Mutations in a nanobody designed against DivIVA

The target is the cell division initiation protein DivIVA from Nocardiopsis: MHPLAPALPEPEFDLVLRGFDRNQVADVIEHGLRALVSPGSSTISGEWLRAPEFDVVLRGLDRDQVLDYLGLLADRLDGRQDGTRPHTGS

The starting binder is a nanobody, numbered sequentially along its chain: QVQLAESGGGLVQAGGSLRLSCAASGRTFEIYTQGWFRQAPGKERDFVAGIIISNGATYYADSVKGRFTITRDNYKNTLYLQMDSLKPEDTAVYYCKGFVFDFSRRKLVNVWGQGTLVTVSS

Folding the sequences together gives this model.
């Protein structure tokens, strides 16, 4: 475990009444994870992850669980992008 | 419940090749993506390669591009990792991962295999 980077928890979202469409959630989560693990393959931002547009459906994923996870993912993406910027020296 | 089982690990000389397999079994699940991760001793688990099930798009960590190839047989629910031009730094336990909706648990979750050891000697 890296002491300087908080571990990203495993994604786990319950099926509930009046939740987010699971196909849409899975798509957004995978785009975010792809951006973390392969930065050159994606241009998405933490802001994109924090403002998702999901349909609410009768049997969907728990909205708080999804939004909380996307917030963590967005924070991790912002930190990785900041950490990879060139150092200018002093 | 869905289960993933890796196989194909072993000892190989630098420059050699191995093919890993990951069989998905169980009923009542939907797989959205699958991937390979690896963990060397004393290190965190690192991404290796991934595949999006719906369109077959693949992506790779920079350290393995051009050397590793991820593929999937959708009928057998089996994921493969062809590893060519192996180096000692590829030595790790390799894990298969699926991002799945498990209808029996009513949850969208990652599922991990048990891991298979790959040792690359110089």
């Amino acid at each position: 475990m890296h002491p300087l980077a908080p571990a990203l928890p495993e994604p786990e979202f319950d099926l509930v009444l009046r939740g987010f469409d699971r196909n849409q959630v899975a798509d957004v989560i995978e785009h975010g994870l792809r951006a973390l693990v392969s930065p050159g393959s994606s241009t998405i931002s933490g802001e994109w992850l924090r403002a998702p547009e999901f349909d609410v459906v009768l049997r969907g994923l728990d909205r708080d669980q999804v939004l909380d996870y996307l917030g963590l993912l967005a924070d991790r993406l912002d930190g990785r992008q900041d950490g990879t910027r060139p150092h200018t020296g002093s | 419940q869905v289960q993933l089982a890796e196989s194909g690990g072993g000892l190989v000389q630098a420059g050699g090749s191995l093919r890993l397999s990951c069989a998905a079994s169980g009923r009542t699940f939907e797989i959205y993506t699958q991937g390979w991760f690896r963990q060397a001793p004393g290190k965190e688990r690192d991404f290796v390669a991934g595949i999006i099930i719906s369109n077959g798009a693949t992506y790779y960590a920079d350290s393995v591009k051009g050397r590793f190839t991820i593929t999937r047989d959708n009928y057998k629910n089996t994921l493969y990792l062809q590893m060519d031009s192996l180096k000692p730094e590829d030595t790790a336990v390799y894990y298969c991962k699926g991002f799945v909706f498990d209808f029996s648990r009513r949850k969208l979750v990652n599922v991990w295999g048990q891991g298979t050891l790959v040792t690359v000697s110089s």

All structures and binding effects here, however plausible, are computed predictions rather than measurements.

With Asn110Leu in the binder's CDR3, predicted binding holds about steady. Leucine keeps the contact with target Pro11 but cannot form asparagine's hydrogen bond to target Glu10. The binder shifts, trading several polar contacts for new packing, and the starting sequence remains the baseline.

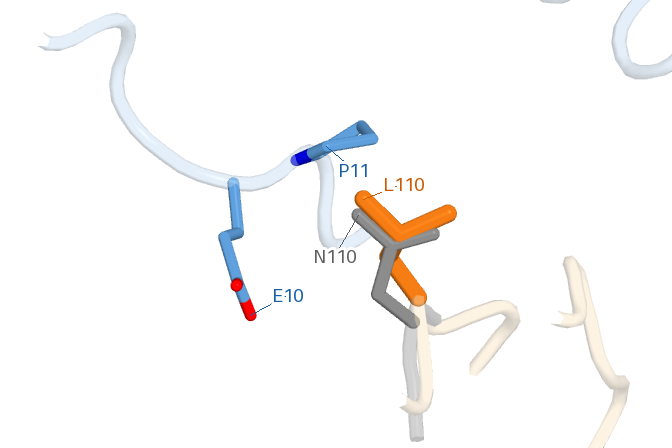
Asn110Leu beside target Glu10 and Pro11, with the old side chain gray, the new one orange and target residues blue. Each close-up shows one of several predicted models, with close polar atoms joined by dashes; the description keeps to bonds found in a majority of the models.

The Leu108Phe/Val109Glu variant is predicted to be a much weaker binder than the baseline, and has no reliable modelled position. In the baseline's CDR3, Leu108 pairs backbones with target Phe13 and nestles against target Phe13, Ala26 and Leu61, while Val109 touches target Glu12. A ring may crowd the first site, and glutamate may be repelled at the second.

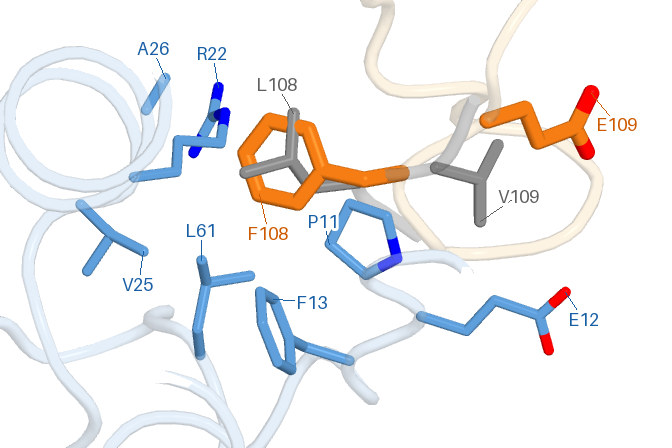
Leu108Phe/Val109Glu with target Glu12, Phe13, Ala26 and Leu61.

Tyr59Arg/Phe101Gln renders the binder far less sticky in the model, leaving its placement uncertain. Tyr59 in CDR2 ordinarily lies against target Arg34 and Val37, and Phe101 in CDR3 against target Leu15 and Arg22. Losing two aromatic surfaces, and putting a positive charge near the target's Arg34, could each contribute.

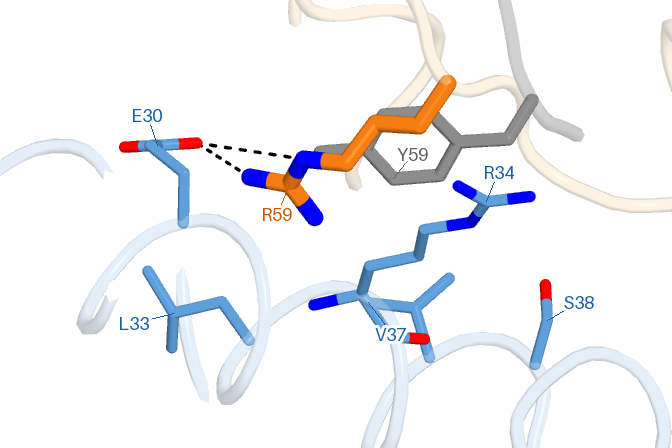
Tyr59Arg with target Arg34, Val37 and Ser38.

With Lys107Val/Leu108Tyr, predicted binding weakens sharply, and no dependable complex emerges. Valine cannot make the salt bridges that Lys107 forms with target Glu12 and Asp14, and tyrosine may be too bulky for the hydrophobic site Leu108 fills. Their shares of the loss cannot be separated.

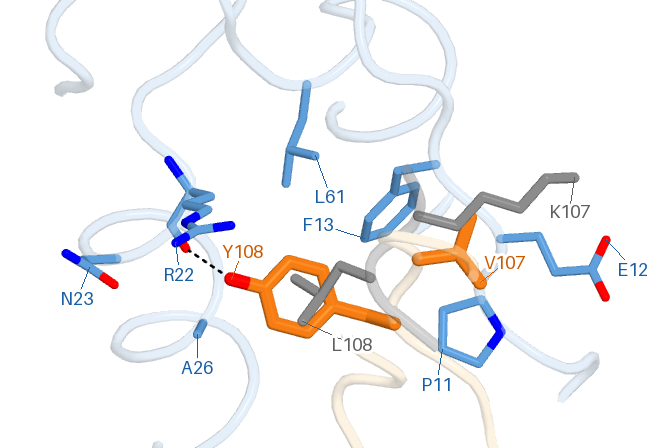
Leu108Tyr/Lys107Val with target Glu12, Phe13, Ala26 and Leu61.

The Glu30Asp/Asn110Phe variant is a stronger predicted binder and becomes the baseline. In CDR1, the shorter Asp30 preserves the salt bridge to target Arg22. Phe110 gives up a hydrogen bond but spreads across target Glu10, Pro11 and Leu33. This broader packing may outweigh that loss and the loss of the backbone hydrogen bond from binder Tyr60 to target Ser38, although either mutation could supply the gain.

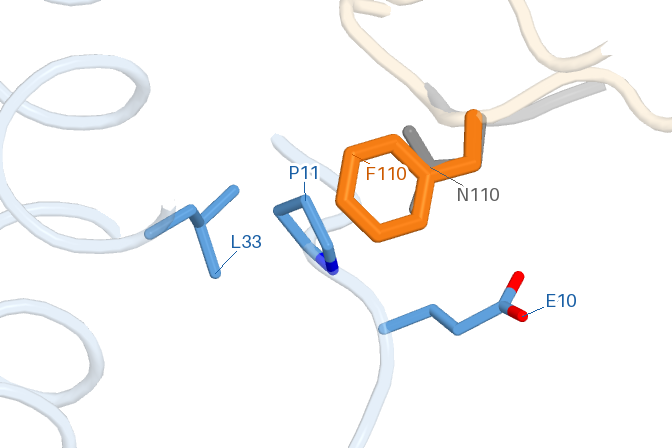
Asn110Phe with target Glu10, Pro11 and Leu33.

Ala57Ile in CDR2 renders the binder much stickier in the model and is carried forward. Alanine has no lasting contact, whereas isoleucine just reaches target Arg34, and binder Tyr60 regains its hydrogen bond to target Ser38. So light a touch hardly explains so large a gain; the branched side chain may help seat this edge of the binder.

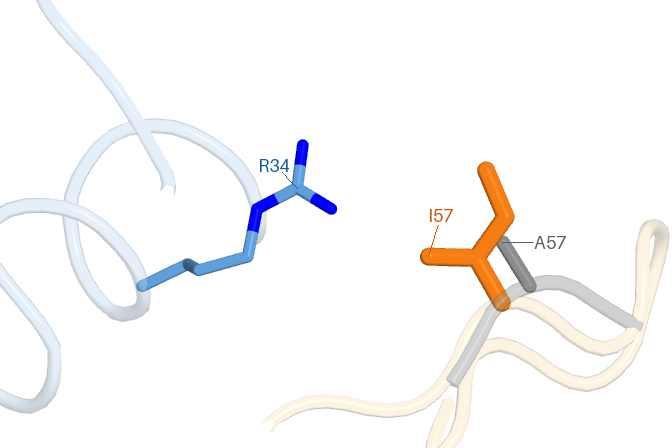
Ala57Ile beside target Arg34.

With Tyr32Phe/Tyr59Ser/Lys107Asp/Leu108Glu, predicted binding falls steeply and the binder finds no convincing placement. Tyr32 in CDR1 hydrogen-bonds to target Arg22 and Asn23 in the baseline, and phenylalanine lacks its hydroxyl. Serine removes the ring at 59, Asp107 would face two target acids, and Glu108 would bring charge into a hydrophobic site. Any of these could be costly.

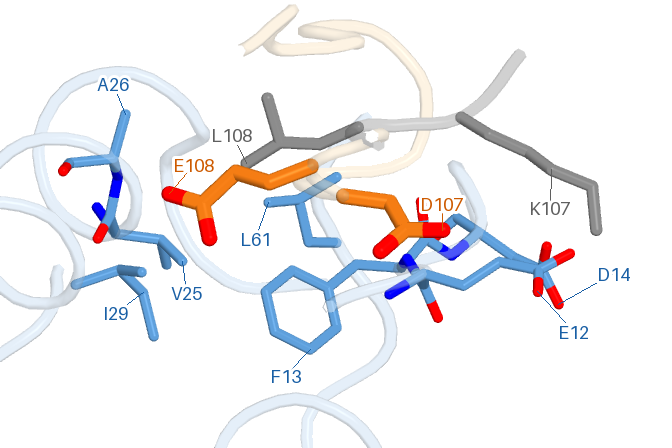
Leu108Glu/Lys107Asp laid onto the baseline's pose, with target Glu12, Phe13, Asp14 and Leu61.

The Tyr32Met/Tyr59Thr/Phe101Tyr/Arg106Lys variant is predicted to bind far more weakly than the baseline, with no trustworthy orientation. Two tyrosines that lie against the target's helical surface disappear, and a hydroxyl is added to the ring touching target Leu15. Arg106 in CDR3 pairs with that leucine through its backbone, which lysine could also do, so the aromatic changes seem likelier causes.

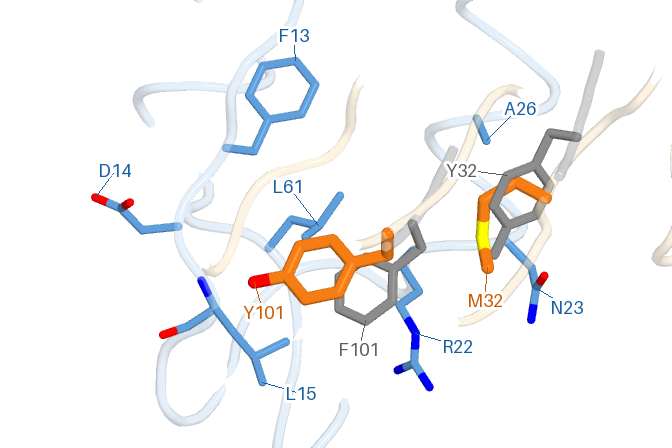
Phe101Tyr/Tyr32Met with target Leu15, Arg22, Asn23 and Ala26.

Asp30Ala renders the binder far less sticky in the model. The salt bridge to target Arg22 vanishes, and alanine makes no lasting contact in its place. With nothing else mutated, this is good evidence that an acid at binder position 30 supports the modelled interface.

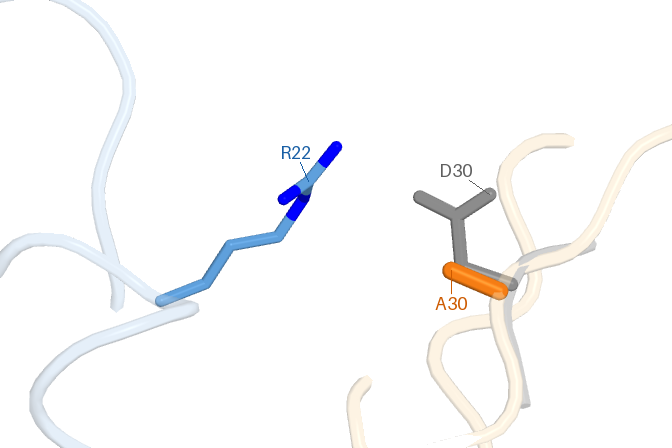
Asp30Ala beside target Arg22.

With Arg105Ser in CDR3, predicted binding weakens. Arginine only grazes target Glu12, but serine loses even that, and binder Ile52 no longer rests on target Glu30. A positive charge near this acidic stretch of the target may help even without close contact.

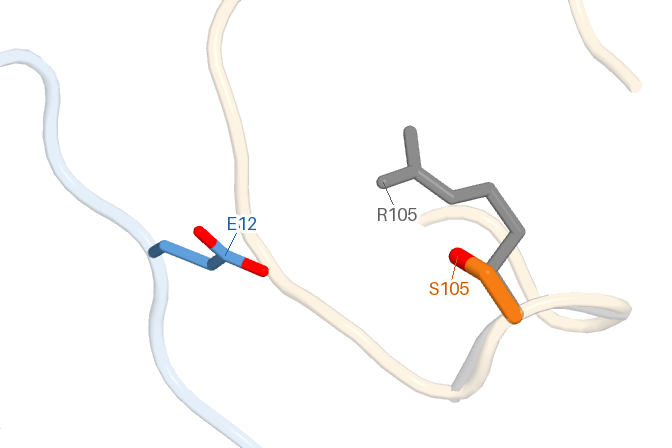
Arg105Ser beside target Glu12.

The Lys107Arg variant is a weaker predicted binder than the baseline. Arginine retains both the packing against target Glu12 and the salt bridges to target Glu12 and Asp14, so the contacts do not explain the decline. Conserving charge does not guarantee an equivalent residue.

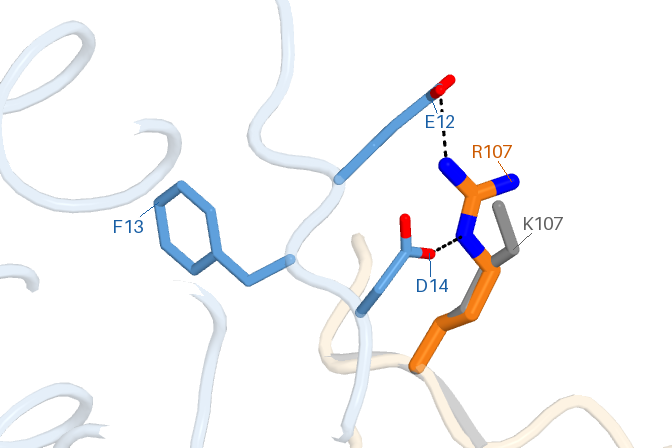
Lys107Arg with target Glu12, Phe13 and Asp14.

Tyr32Ala/Ile52Tyr/Ile57Thr/Leu108Gln renders the binder much less sticky in the model, and its position cannot be assigned reliably. Alanine strips away Tyr32's ring and hydroxyl, tyrosine adds bulk where Ile52 in CDR2 meets target Glu30, and positions 57 and 108 turn polar. A glutamine beside target Phe13 and Leu61 is one plausible liability among several.

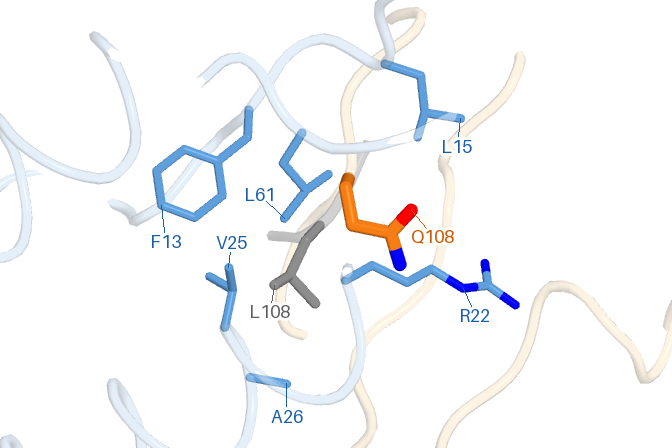
Leu108Gln with target Phe13, Ala26 and Leu61.

With Tyr32Phe/Ile52Leu, predicted binding drops sharply. The binder shifts, and Phe32 holds none of tyrosine's contacts with target Arg22, Asn23 and Ala26. Leu52 lies against target Asp27 and His31 instead of Glu30, and binder Tyr60 loses its hydrogen bond to target Ser38. The missing hydroxyl may unseat CDR1, though the reshaped side chain at 52 could also drive the movement.

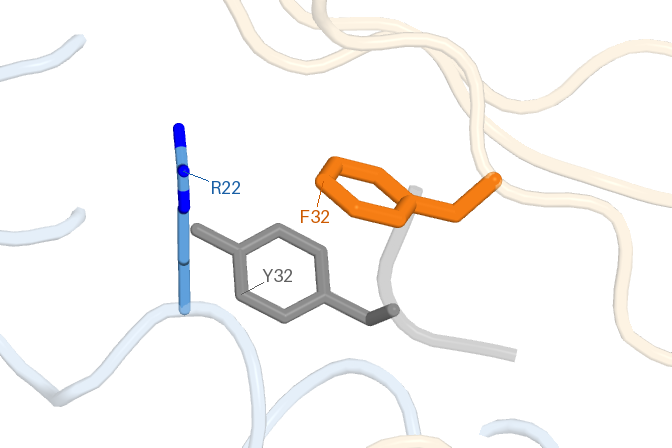
Tyr32Phe beside target Arg22, with the old binder laid onto the new pose.

The Thr33Ser/Asn55Asp/Ser104Arg/Arg106Glu variant is a stronger predicted binder and becomes the baseline. Glu106 keeps the backbone pairing with target Leu15 and adds a salt bridge to target Arg59, while Ser33 gains a backbone hydrogen bond to target Glu30. Binder Ile57 now packs against target Arg34. Arg104 makes no steady contact, and Asp55 sits near the like charge of target Asp27. The new salt bridge is an attractive explanation, but the four mutations share the result.

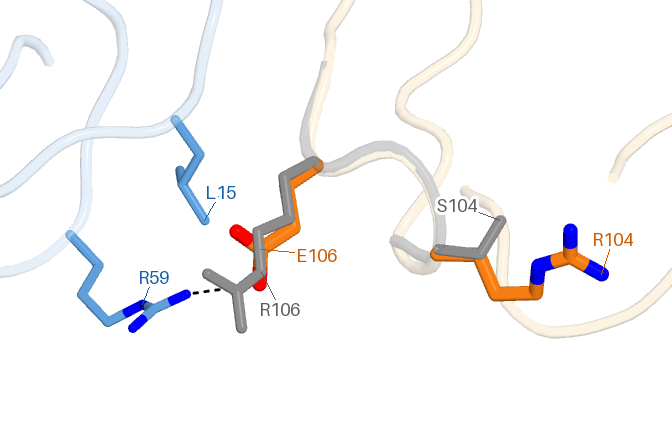
Arg106Glu/Ser104Arg with target Leu15 and Arg59.

Tyr59Val/Glu106Thr renders the binder less sticky in the model. Threonine maintains the backbone pairing with target Leu15 but loses the salt bridge to target Arg59. Valine still touches target Arg34 but no longer covers target Val37 and Ser38. Both losses probably matter.

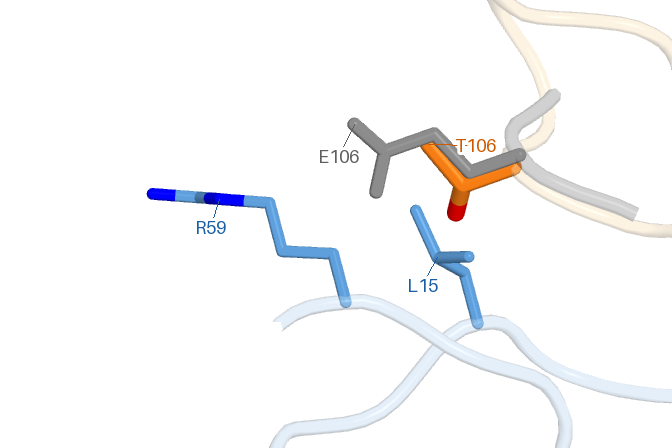
Glu106Thr with target Leu15 and Arg59.

With Glu106Tyr, predicted binding weakens. Tyrosine packs against target Leu15, but both the backbone pairing and the salt bridge to target Arg59 are gone. The binder shifts, and its Phe101 leaves target Leu15. This single mutation supports a preference for glutamate here, although the ring's bulk may matter as well as the missing charge.

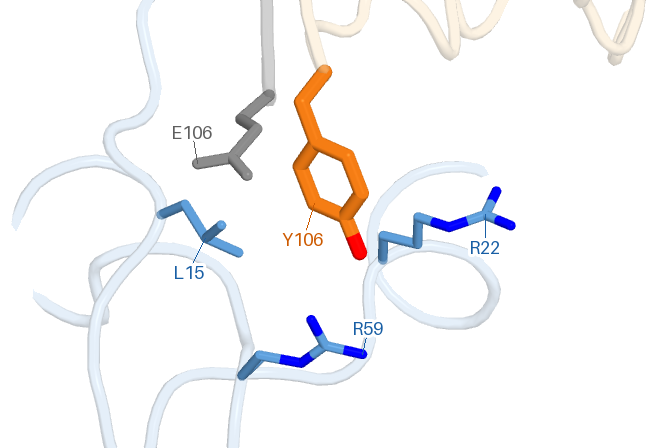
Glu106Tyr with target Leu15, Arg22 and Arg59.

The Ile57Ala/Phe110Asn variant is about level with the baseline in predicted binding, and is not adopted. Alanine barely reaches target Arg34, while asparagine trades packing against target Leu33 for a hydrogen bond to target Glu10. Both mutations restore starting residues, so the earlier gains apparently depend on the surrounding sequence, or the two reversions offset each other.

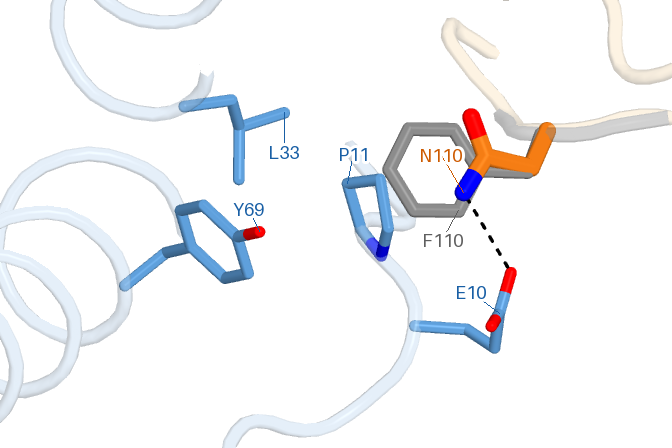
Phe110Asn with target Glu10, Pro11, Leu33 and Tyr69.

Asp30Tyr/Ile57Val/Tyr59Phe/Phe99Ile renders the binder less sticky in the model. Tyr30 forms no salt bridge with target Arg22, Val57 only brushes target Arg34, and Phe59 loses touch with target Ser38. In CDR3, Phe99 rests on target Pro11, Ala26, Ile29 and Glu30, whereas isoleucine makes only glancing contacts. The missing acid fits the Asp30Ala result, and thinner packing probably contributes.

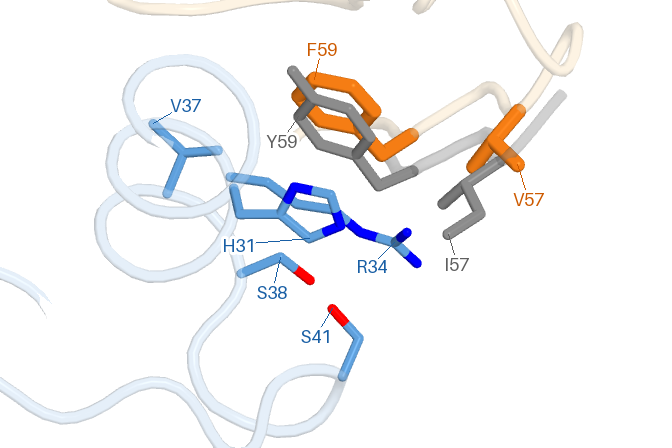
Tyr59Phe/Ile57Val with target Arg34, Val37 and Ser38.

With Phe103Trp in CDR3, predicted binding holds about steady. Either ring lies against target Arg22, and the larger one gains no new partner, which suggests that phenylalanine already provides the useful surface. The baseline keeps Phe103.

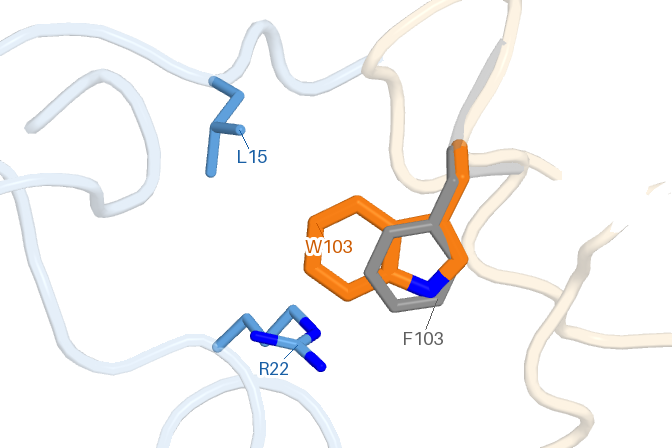
Phe103Trp with target Leu15 and Arg22.

The best design overall carries Glu30Asp/Thr33Ser/Asn55Asp/Ala57Ile/Ser104Arg/Arg106Glu/Asn110Phe and is predicted to bind far better than the starting nanobody, through a confidently modelled interface.

Its sequence is: QVQLAESGGGLVQAGGSLRLSCAASGRTFDIYSQGWFRQAPGKERDFVAGIIISDGITYYADSVKGRFTITRDNYKNTLYLQMDSLKPEDTAVYYCKGFVFDFRREKLVFVWGQGTLVTVSS

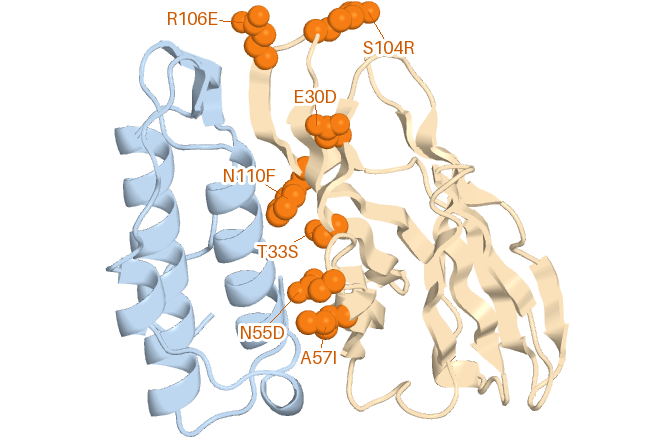
The final complex, with the target pale blue, the binder pale orange and side chains that differ from the start as orange spheres.

The predictions favor a CDR3 that pairs backbones with the target's Phe13 to Leu15 strand and matches the charges around it. That means glutamate at binder position 106 for target Arg59, lysine at 107 for target Glu12 and Asp14, and arginine at 105 near target Glu12. Leucine at 108 appears to suit the hydrophobic site by target Phe13 and Leu61. Every design replacing it fares far worse, though always with other mutations present.

Along the target's helical surface, the predictions favor an acid at binder position 30 for target Arg22, tyrosines at 32 and 59, and phenylalanines at 99 and 101, with the evidence for those rings coming from combined mutations. Position 103 accepts either aromatic tried, 110 tolerates polar or hydrophobic side chains, and isoleucine at 57 helps in one background but is not shown to be essential. The changes to avoid, on these predictions, are removing the matched charges, swapping Lys107 for arginine, stripping the tyrosines, and placing bulky or polar residues at 108.